The binder covers a broad surface of the DUF4325 domain-containing protein from Chloroflexota. Several helices and the loops beside them present a mixture of nonpolar side chains, exposed backbone and charged groups, and the helix near the C-terminus forms one flank. The binder, a 75-residue miniprotein, meets this surface with its N-terminal loop, its strands and its helix.

Target sequence: MNRIQLAEQIGKYCVTVQDGQRVYAQIYPLLKAAQPVQLDFAGVQVVASPFLNVAVGRLLRDFDSETLNKLLKFENLAVGFKPILRRVIENAKRYYADPKYREAVEAVITKREEDFDAD

Starting binder: NPALAPPNVYVEVEGPSPTFVSVFQRGNRIRVILASKGEVLIDETVDLTTEEGRERAGRLIKEARRRFRELLAAQ

Co-folded model of the target and the binder:
């Protein structure tokens, strides 16, 4: 059983793209090999969408929901963060399946990046 | 490759609109917004290049979500 203890590997704040990439890179080959993976959130105090989008949402590019529901389990995730995780998965499914939605999202991101850089 | 990158922008809207938390990261900067009924209560950007900055980002998001839950419970 492949259990990933996020508080030990990342820390109490799972919030950044960079931390999400570390987790994604670790679990992707296991899932590709059809091995079960458990993400253990014990000791994690905050979970945010930049982390979840990369660690989990990006998996929807290559794995369907049925496969992920079978192989990837979320343990000890505080109840307040479950809606964030659900939304990340739903948005990722739309992002990868719907070219019009994807184009619209990328236009918004490009605009926000221009505004963010102008600061 | 846009097809390979999920969006890194989320808005959480719960209860009577428009109360939300937004966490947006680009590169090594992360912006956290808490808004309620047209009023911005938190709007802070944190530099992630240092451990202190990464710790502050976590505390800021934790506080923003705590206040968000309080605002929803009061409605």
């Amino acid at each position: 059983m492949n259990r990933i203890q996020l508080a030990e590997q990342i820390g109490k704040y799972c919030v950044t793209v960079q931390d999400g990439q570390r987790v994604y890179a670790q679990i992707y080959p296991l899932l590709k090999a059809a091995q079960p993976v458990q993400l253990d959130f014990a000791g994690v105090q905050v979970v945010a969408s930049p982390f979840l989008n990369v660690a989990v949402g990006r998996l929807l590019r290559d794995f369907d929901s049925e496969t992920l529901n079978k192989l990837l389990k979320f343990e000890n995730l505080a109840v307040g963060f479950k809606p964030i995780l659900r939304r990340v998965i739903e948005n990722a499914k739309r992002y990868y399946a719907d070219p019009k939605y994807r184009e619209a999202v990328e236009a918004v991101i490009t605009k926000r990046e221009e505004d963010f850089d102008a600061d | 490759n846009p097809a390979l990158a999920p969006p890194n922008v989320y808005v959480e809207v719960e209860g009577p609109s428009p109360t939300f938390v937004s966490v947006f990261q680009r590169g090594n900067r992360i912006r956290v917004i808490l808004a309620s009924k047209g009023e911005v209560l938190i709007d802070e950007t944190v530099d992630l290049t240092t451990e202190e900055g990464r710790e502050r980002a976590g505390r800021l998001i934790k506080e923003a979500r705590r206040r968000f839950r309080e605002l929803l419970a009061a409605q």

Every structure and outcome described here is computed, and none is measured. Each round mutates the running best, initially the starting binder, and is compared with it.

## Round 1: L4V/S22A/F24Y

Binding after L4V/S22A/F24Y is predicted to be much weaker. In the starting binder, L4 touches target R61, S22 grazes target R112, and F24 lies against target R112 and F116. The variant cannot be placed reliably, so its contacts are unknown. A tyrosine hydroxyl may be awkward to accommodate at position 24, but any of the three mutations could be responsible.

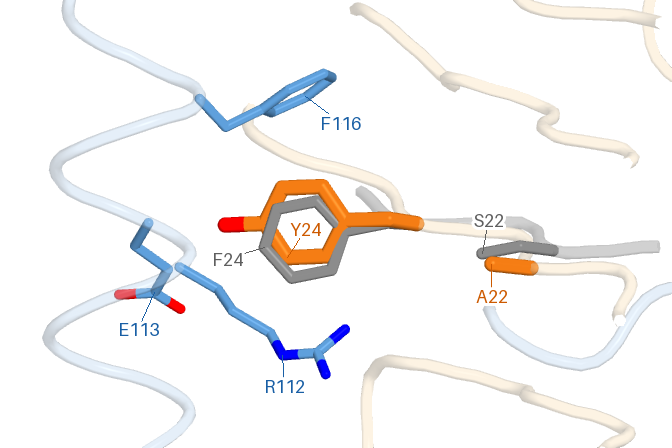
F24Y and S22A near target R112, E113 and F116, with old side chains in gray, new ones in orange and target residues in blue. The close-ups each come from a single predicted structure, whose polar contacts are dashed; the text counts only contacts that most of the models share.

## Round 2: A3P/E14H

As a result of A3P/E14H, predicted affinity toward the target is lost. Binder P3 reaches target Y95, and neighboring prolines gain contacts too. However, H14 gives up the glutamate's faint contact with target R87, and binder E12 loses its salt bridge to that arginine. The lost charge pairing may outweigh the added packing.

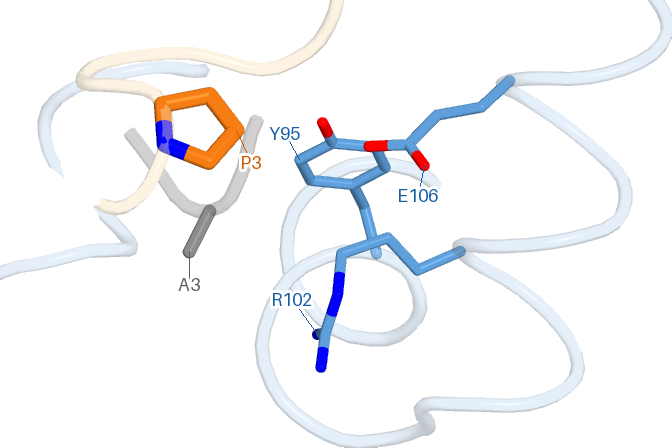
A3P with target Y95, R102 and E106.

## Round 3: F24S/R26D/G58D

The F24S/R26D/G58D combination greatly reduces predicted affinity, and no dependable binding mode emerges. Serine removes the ring that rested against target R112 and F116. Binder R26 formed salt bridges with target E113 and D117, which an aspartate would tend to repel. G58D adds bulk and charge close to target Y13 and V46. Each is a plausible cause.

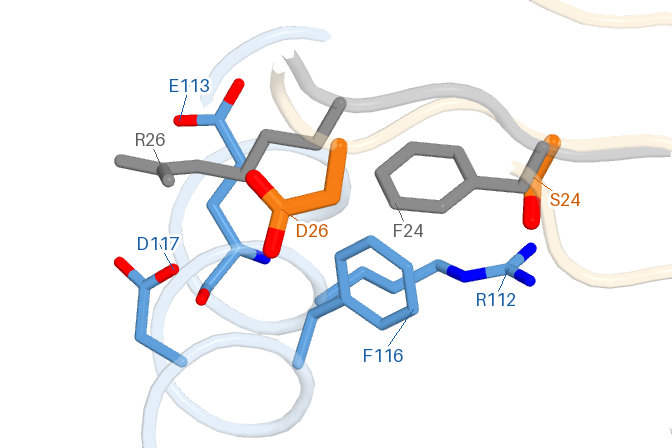
F24S and R26D, overlaid on the earlier pose, with target R112, E113, F116 and D117.

## Round 4: A5N/Q25H/R65T

Carrying A5N/Q25H/R65T, the binder is expected to attach far less firmly, and its position becomes uncertain. Binder Q25 fitted against target T16, V17 and P50, hydrogen bonding to Q18 and the V17 backbone. Binder R65 reached target F81, I84 and the G80 backbone, while A5 bonded to target Y95 through its own backbone. A rigid histidine and a short threonine may both fit poorly, though their effects cannot be separated.

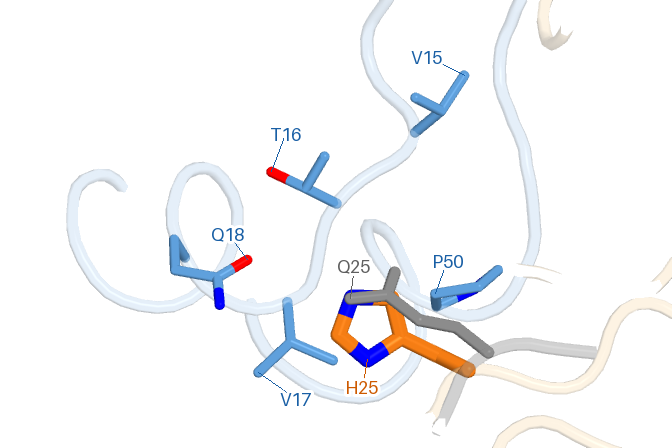
Q25H with target V15, T16, V17, Q18 and P50.

## Round 5: R65P

Binding after R65P is computed to be much weaker, with no credible placement on the target. Proline lacks the reach that let arginine lie along target F81 and I84 and bond to the G80 backbone. It also has no backbone NH and tends to distort a helix, so the damage may extend to the binder's own fold.

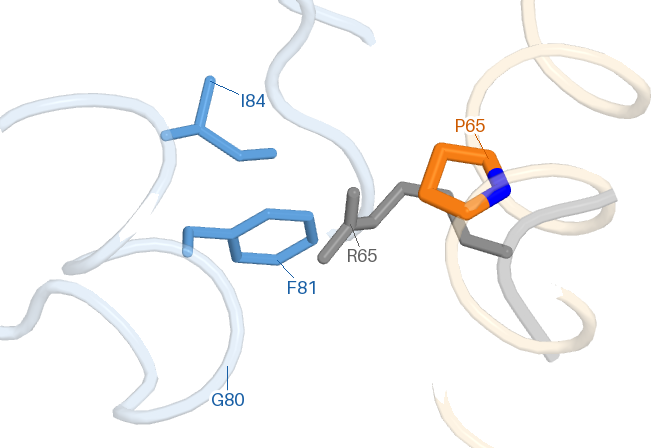
R65P, overlaid on the earlier pose, with target G80, F81 and I84.

## Round 6: L4R/E12D

With L4R/E12D, affinity is predicted to fall. Binder R4 only brushes target R61, where leucine made steady contact, and the two arginines may repel each other. The shorter D12 trades the salt bridge to target R87 for contact with target S49 and a hydrogen bond to its backbone. Which change costs more is unresolved.

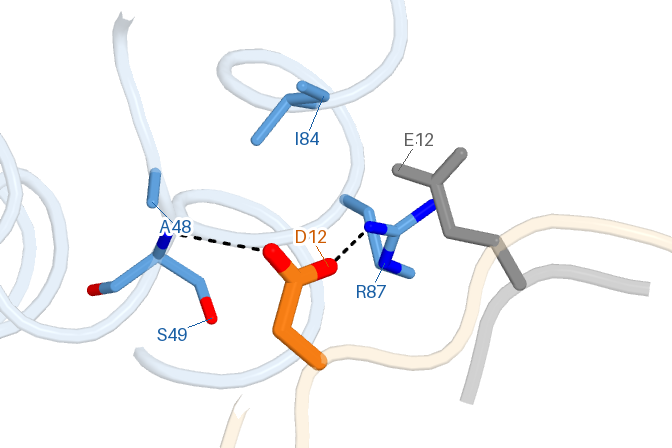
E12D, with the old binder overlaid on the new pose, beside target A48, S49, I84 and R87.

## Round 7: L4P/R26D/G58D

The L4P/R26D/G58D combination sharply lowers modelled affinity and leaves the complex poorly defined. Binder F24 is intact this time, so a large loss does not require its removal. An acid facing target E113 and D117 remains suspect, as does one crowded beside target Y13 and V46. Replacing the leucine that touched target R61 may also contribute.

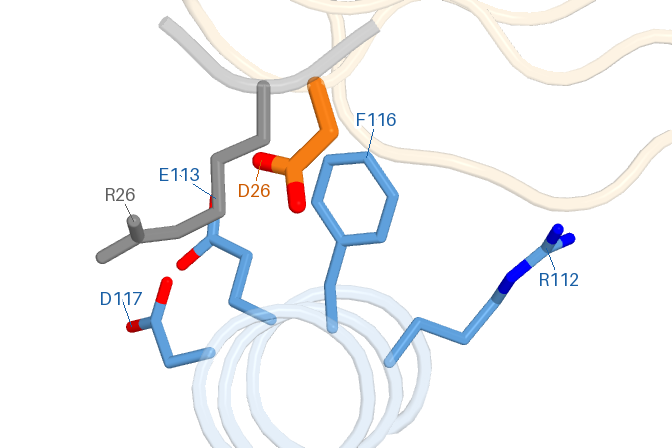
R26D, overlaid on the earlier pose, with target R112, E113, F116 and D117.

## Round 8: V9L/S22E

Carrying V9L/S22E, the binder is predicted to attach more firmly. Where serine scarcely reached target R112, E22 lies alongside it and forms a salt bridge. Binder L9 makes only light contacts with target S49, R87 and R112, whereas valine sat against R112, and binder E12 loses its bridge to target R87. The new charge pair is the likeliest source of the gain, though it is not tested alone. This variant becomes the running best.

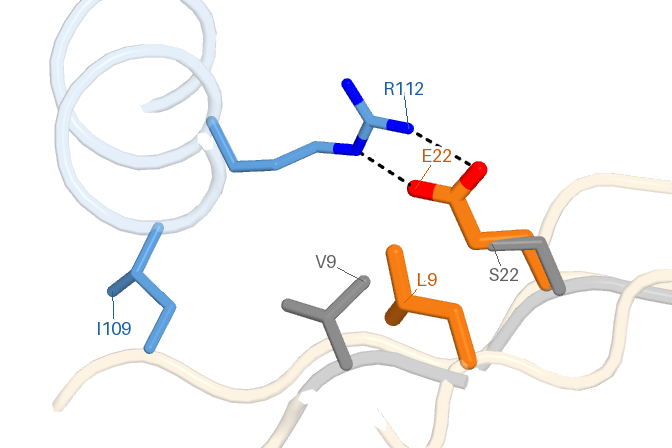
V9L and S22E with target I109 and R112.

## Round 9: Q25I

Binding after Q25I alone is predicted to be much weaker, and the binder finds no convincing position. Isoleucine is branched and nonpolar, and cannot reproduce the glutamine amide's hydrogen bonds to target Q18 and the V17 backbone. Despite the nearby V17 and P50 side chains, this site appears to need a precisely placed polar group.

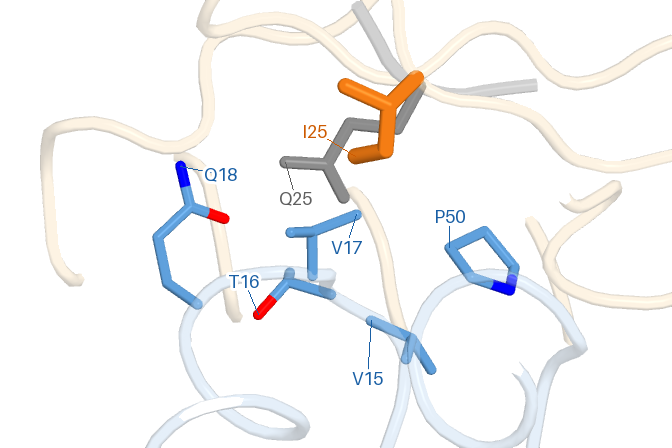
Q25I, overlaid on the earlier pose, with target V15, T16, V17, Q18 and P50.

## Round 10: R26I

As a result of R26I, predicted affinity is essentially neither gained nor lost. The salt bridges to target E113 and D117 disappear, but isoleucine rests against target R112, E113 and F116. The binder shifts, giving up some packing while its E12 and R65 bond to the target backbone at S49 and V47, respectively. These exchanges may offset the lost bridges, so a positive charge seems dispensable here. The running best keeps R26.

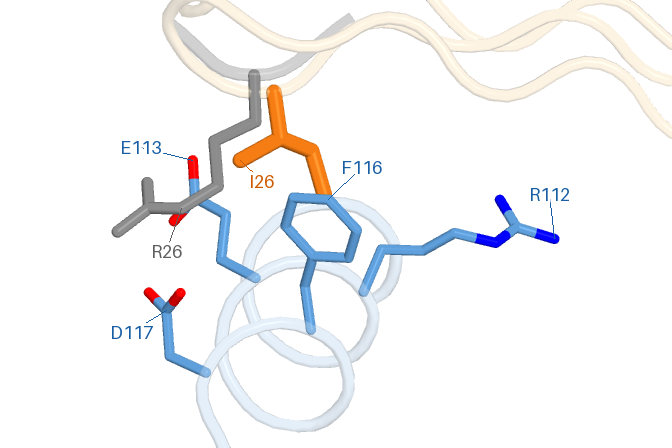
R26I with target R112, E113, F116 and D117.

## Round 11: P7S/Q25R

The P7S/Q25R pair greatly reduces expected affinity, and the resulting arrangement is too uncertain to interpret. Serine replaces a proline that touched target V105. Arginine can donate hydrogen bonds, but it is longer than glutamine and charged, and probably cannot match its fit at target V17 and Q18. P7S may share the blame.

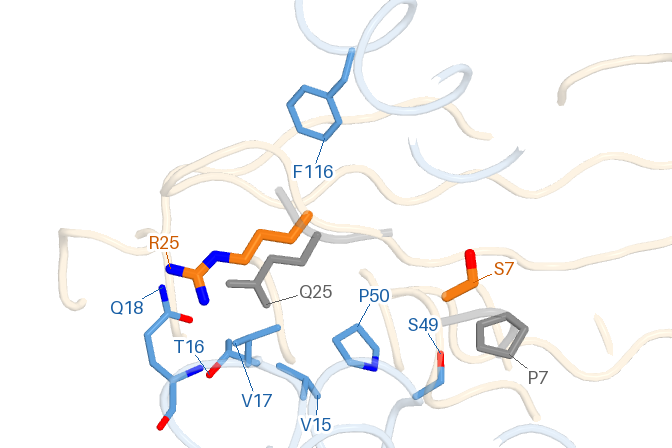
Q25R and P7S, overlaid on the earlier pose, with target residues including T16, V17, Q18 and P50.

## Round 12: K62V

Carrying K62V, the binder is modelled to attach far less firmly. Lysine hydrogen bonded to target Q45 and lay along V46, whereas valine merely skims target F81. The binder moves, and although its Y10 gains contact with target S49, its R59 leaves target Y13 and its I61 leaves target V15 and V46. The long lysine, with its polar tip, probably helps seat the whole helix.

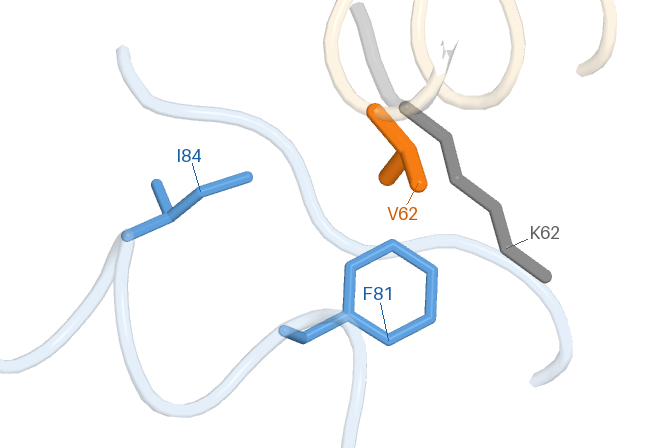
K62V, with the old binder overlaid on the new pose, near target F81 and I84.

## Round 13: R65Y

Binding after R65Y is predicted to be stronger. In the running best, arginine touches target F81 and bonds to the G80 backbone. Tyrosine nestles among target V46, F81 and I84 and bonds to the V47 backbone instead. Its ring seems to fill this nonpolar patch better while still offering a polar tip. Binder E22 loses some packing against target R112, but R65Y joins the running best.

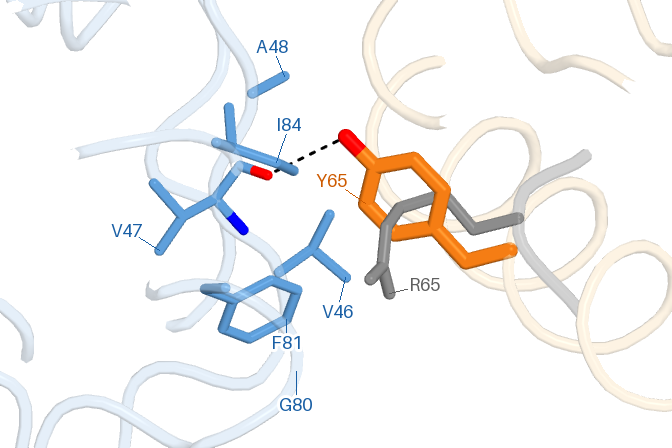
R65Y with target V46, V47, A48, G80, F81 and I84.

## Round 14: L48F

With L48F, much of the predicted affinity is lost. Leucine touched target T16, and the larger ring reaches target Q18 as well. Binder G27 and N28 lose their hydrogen bonds to Q18, which suggests that the ring intrudes on this polar network. New links from binder R54 to target D19 and from binder E55 to target Y13 evidently do not compensate.

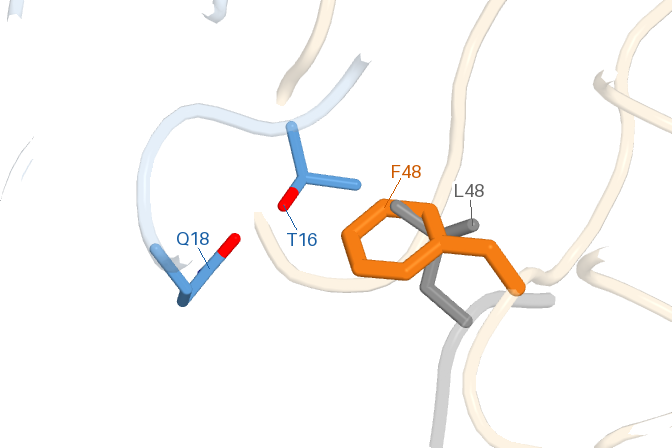
L48F with target T16 and Q18.

## Round 15: A5F/E12D/V13L

The A5F/E12D/V13L combination enhances predicted affinity. In the running best, E12 already contacts target A48 and hydrogen bonds to the side chain and backbone of target S49. D12 preserves these interactions and adds contact with target I84. Binder L13 touches I84 as valine did, and position 5 stays loosely engaged, now near target Y95 and V105.

A closer fit around I84 may help, but the contacts do not single out a cause. E12D also featured in the setback of round 6, so its value may depend on the accompanying mutations. All three enter the running best.

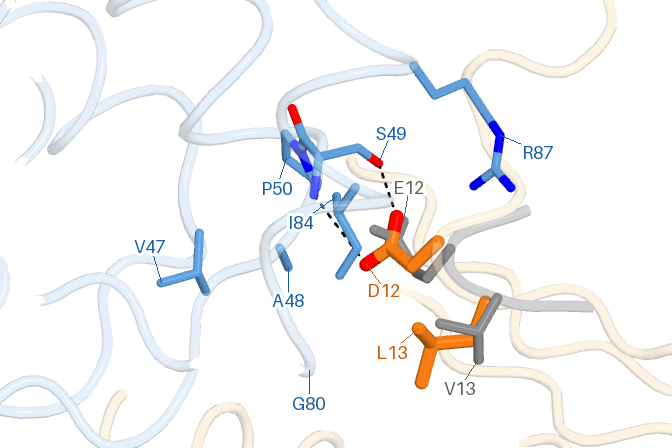
E12D and V13L with target residues including A48, S49, I84 and R87.

## Round 16: Q25M/I30Y

Carrying Q25M/I30Y, the binder is expected to attach far less firmly. Methionine keeps the packing against target T16, V17 and P50 but loses the glutamine's hydrogen bonds. Binder Y30 engages target V15 and its backbone, which isoleucine hardly reached. The binder shifts, and its D12 separates from target A48 and loses its bonds to S49. The result fits a need for the amide at position 25, although the bulky tyrosine could also drive the displacement.

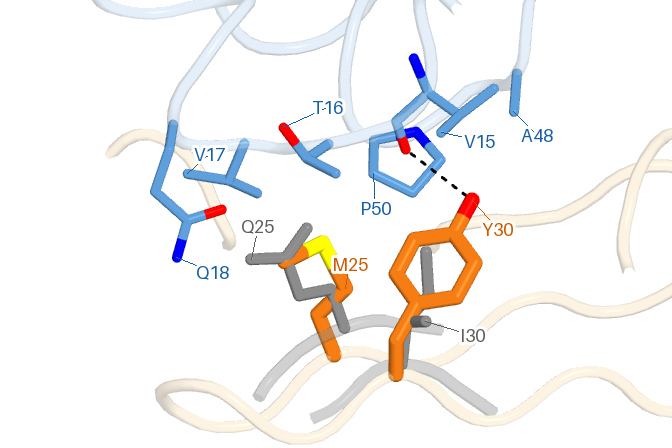
Q25M and I30Y with target V15, T16, V17, Q18, A48 and P50.

## Round 17: P2A/Y65R

Binding after P2A/Y65R is computed to be much weaker. The restored arginine retains contact with target I84 but loses the tyrosine's hold on V46, F81 and the V47 backbone. Binder P2 only grazed target Y96, and alanine has no lasting partner. Together with round 13, this points to position 65 as the likely main cause.

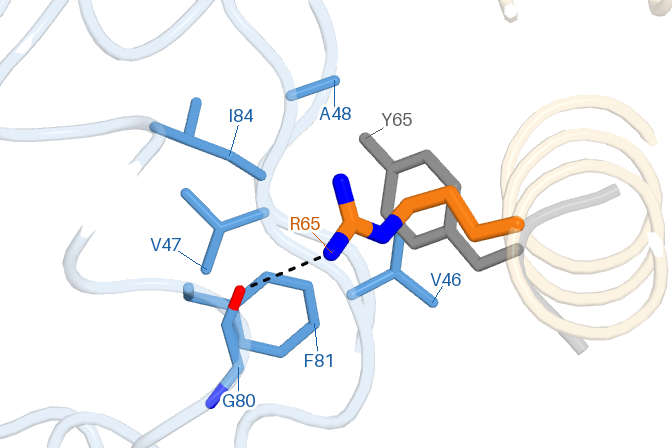
Y65R with target V46, V47, A48, G80, F81 and I84.

## Round 18: G27Y

As a result of G27Y, predicted affinity is about unchanged. Binder position 27 hydrogen bonds to target Q18 through its backbone, which tyrosine does just as glycine did. The ring gains no steady contact, which may explain its lack of effect. The running best keeps G27.

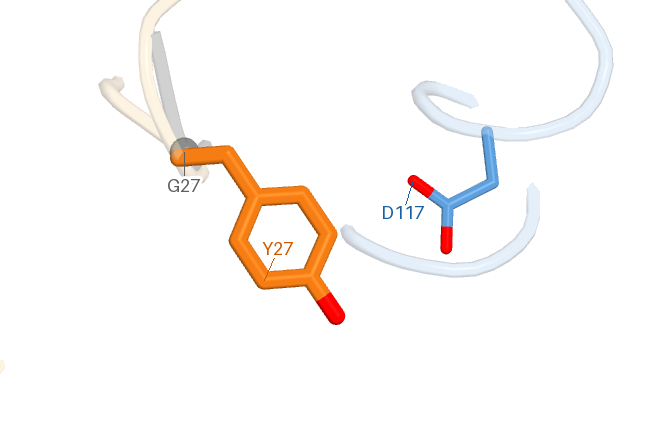
G27Y with target D117.

## What the predictions favor

The best design overall comes from round 15 and carries A5F/V9L/E12D/V13L/S22E/R65Y. It is predicted to bind far more strongly than the starting binder, with a confidently modelled interface.

Final binder: NPALFPPNLYVDLEGPSPTFVEVFQRGNRIRVILASKGEVLIDETVDLTTEEGRERAGRLIKEAYRRFRELLAAQ

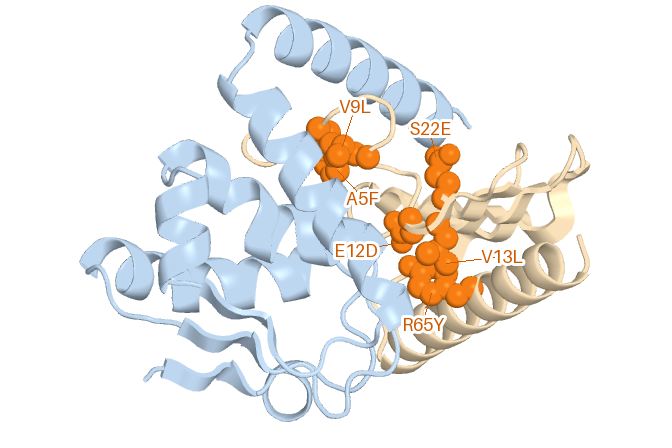
The final complex, with the target in pale blue, the binder in pale orange and side chains that differ from the start as orange spheres.

The predictions favor glutamine at binder position 25, bonding to target Q18 and the V17 backbone. Every variant that replaces it fares much worse, although only isoleucine is tested alone. They also favor leaving room for the binder's 27–28 turn to bond to Q18, with leucine rather than phenylalanine at binder position 48.

On the binder's helix, the preferred side chains combine a nonpolar body with a polar tip: tyrosine at 65 for target V46, F81, I84 and the V47 backbone, and lysine at 62 for target Q45 and V46. Proline at 65 and valine at 62 are changes to avoid. Nearby, binder D12 bonds to target S49 and joins L13 against target I84, though their support comes only from a combined change.

Along the target's C-terminal helix, the best model places binder E22 opposite R112 and binder F24 against R112 and F116. Binder position 26 accepts arginine or isoleucine. Aspartates at binder positions 26 and 58, tried only together, are best avoided. Across this surface, the predictions favor added packing that leaves the hydrogen bonds to target V17, Q18 and S49 in place.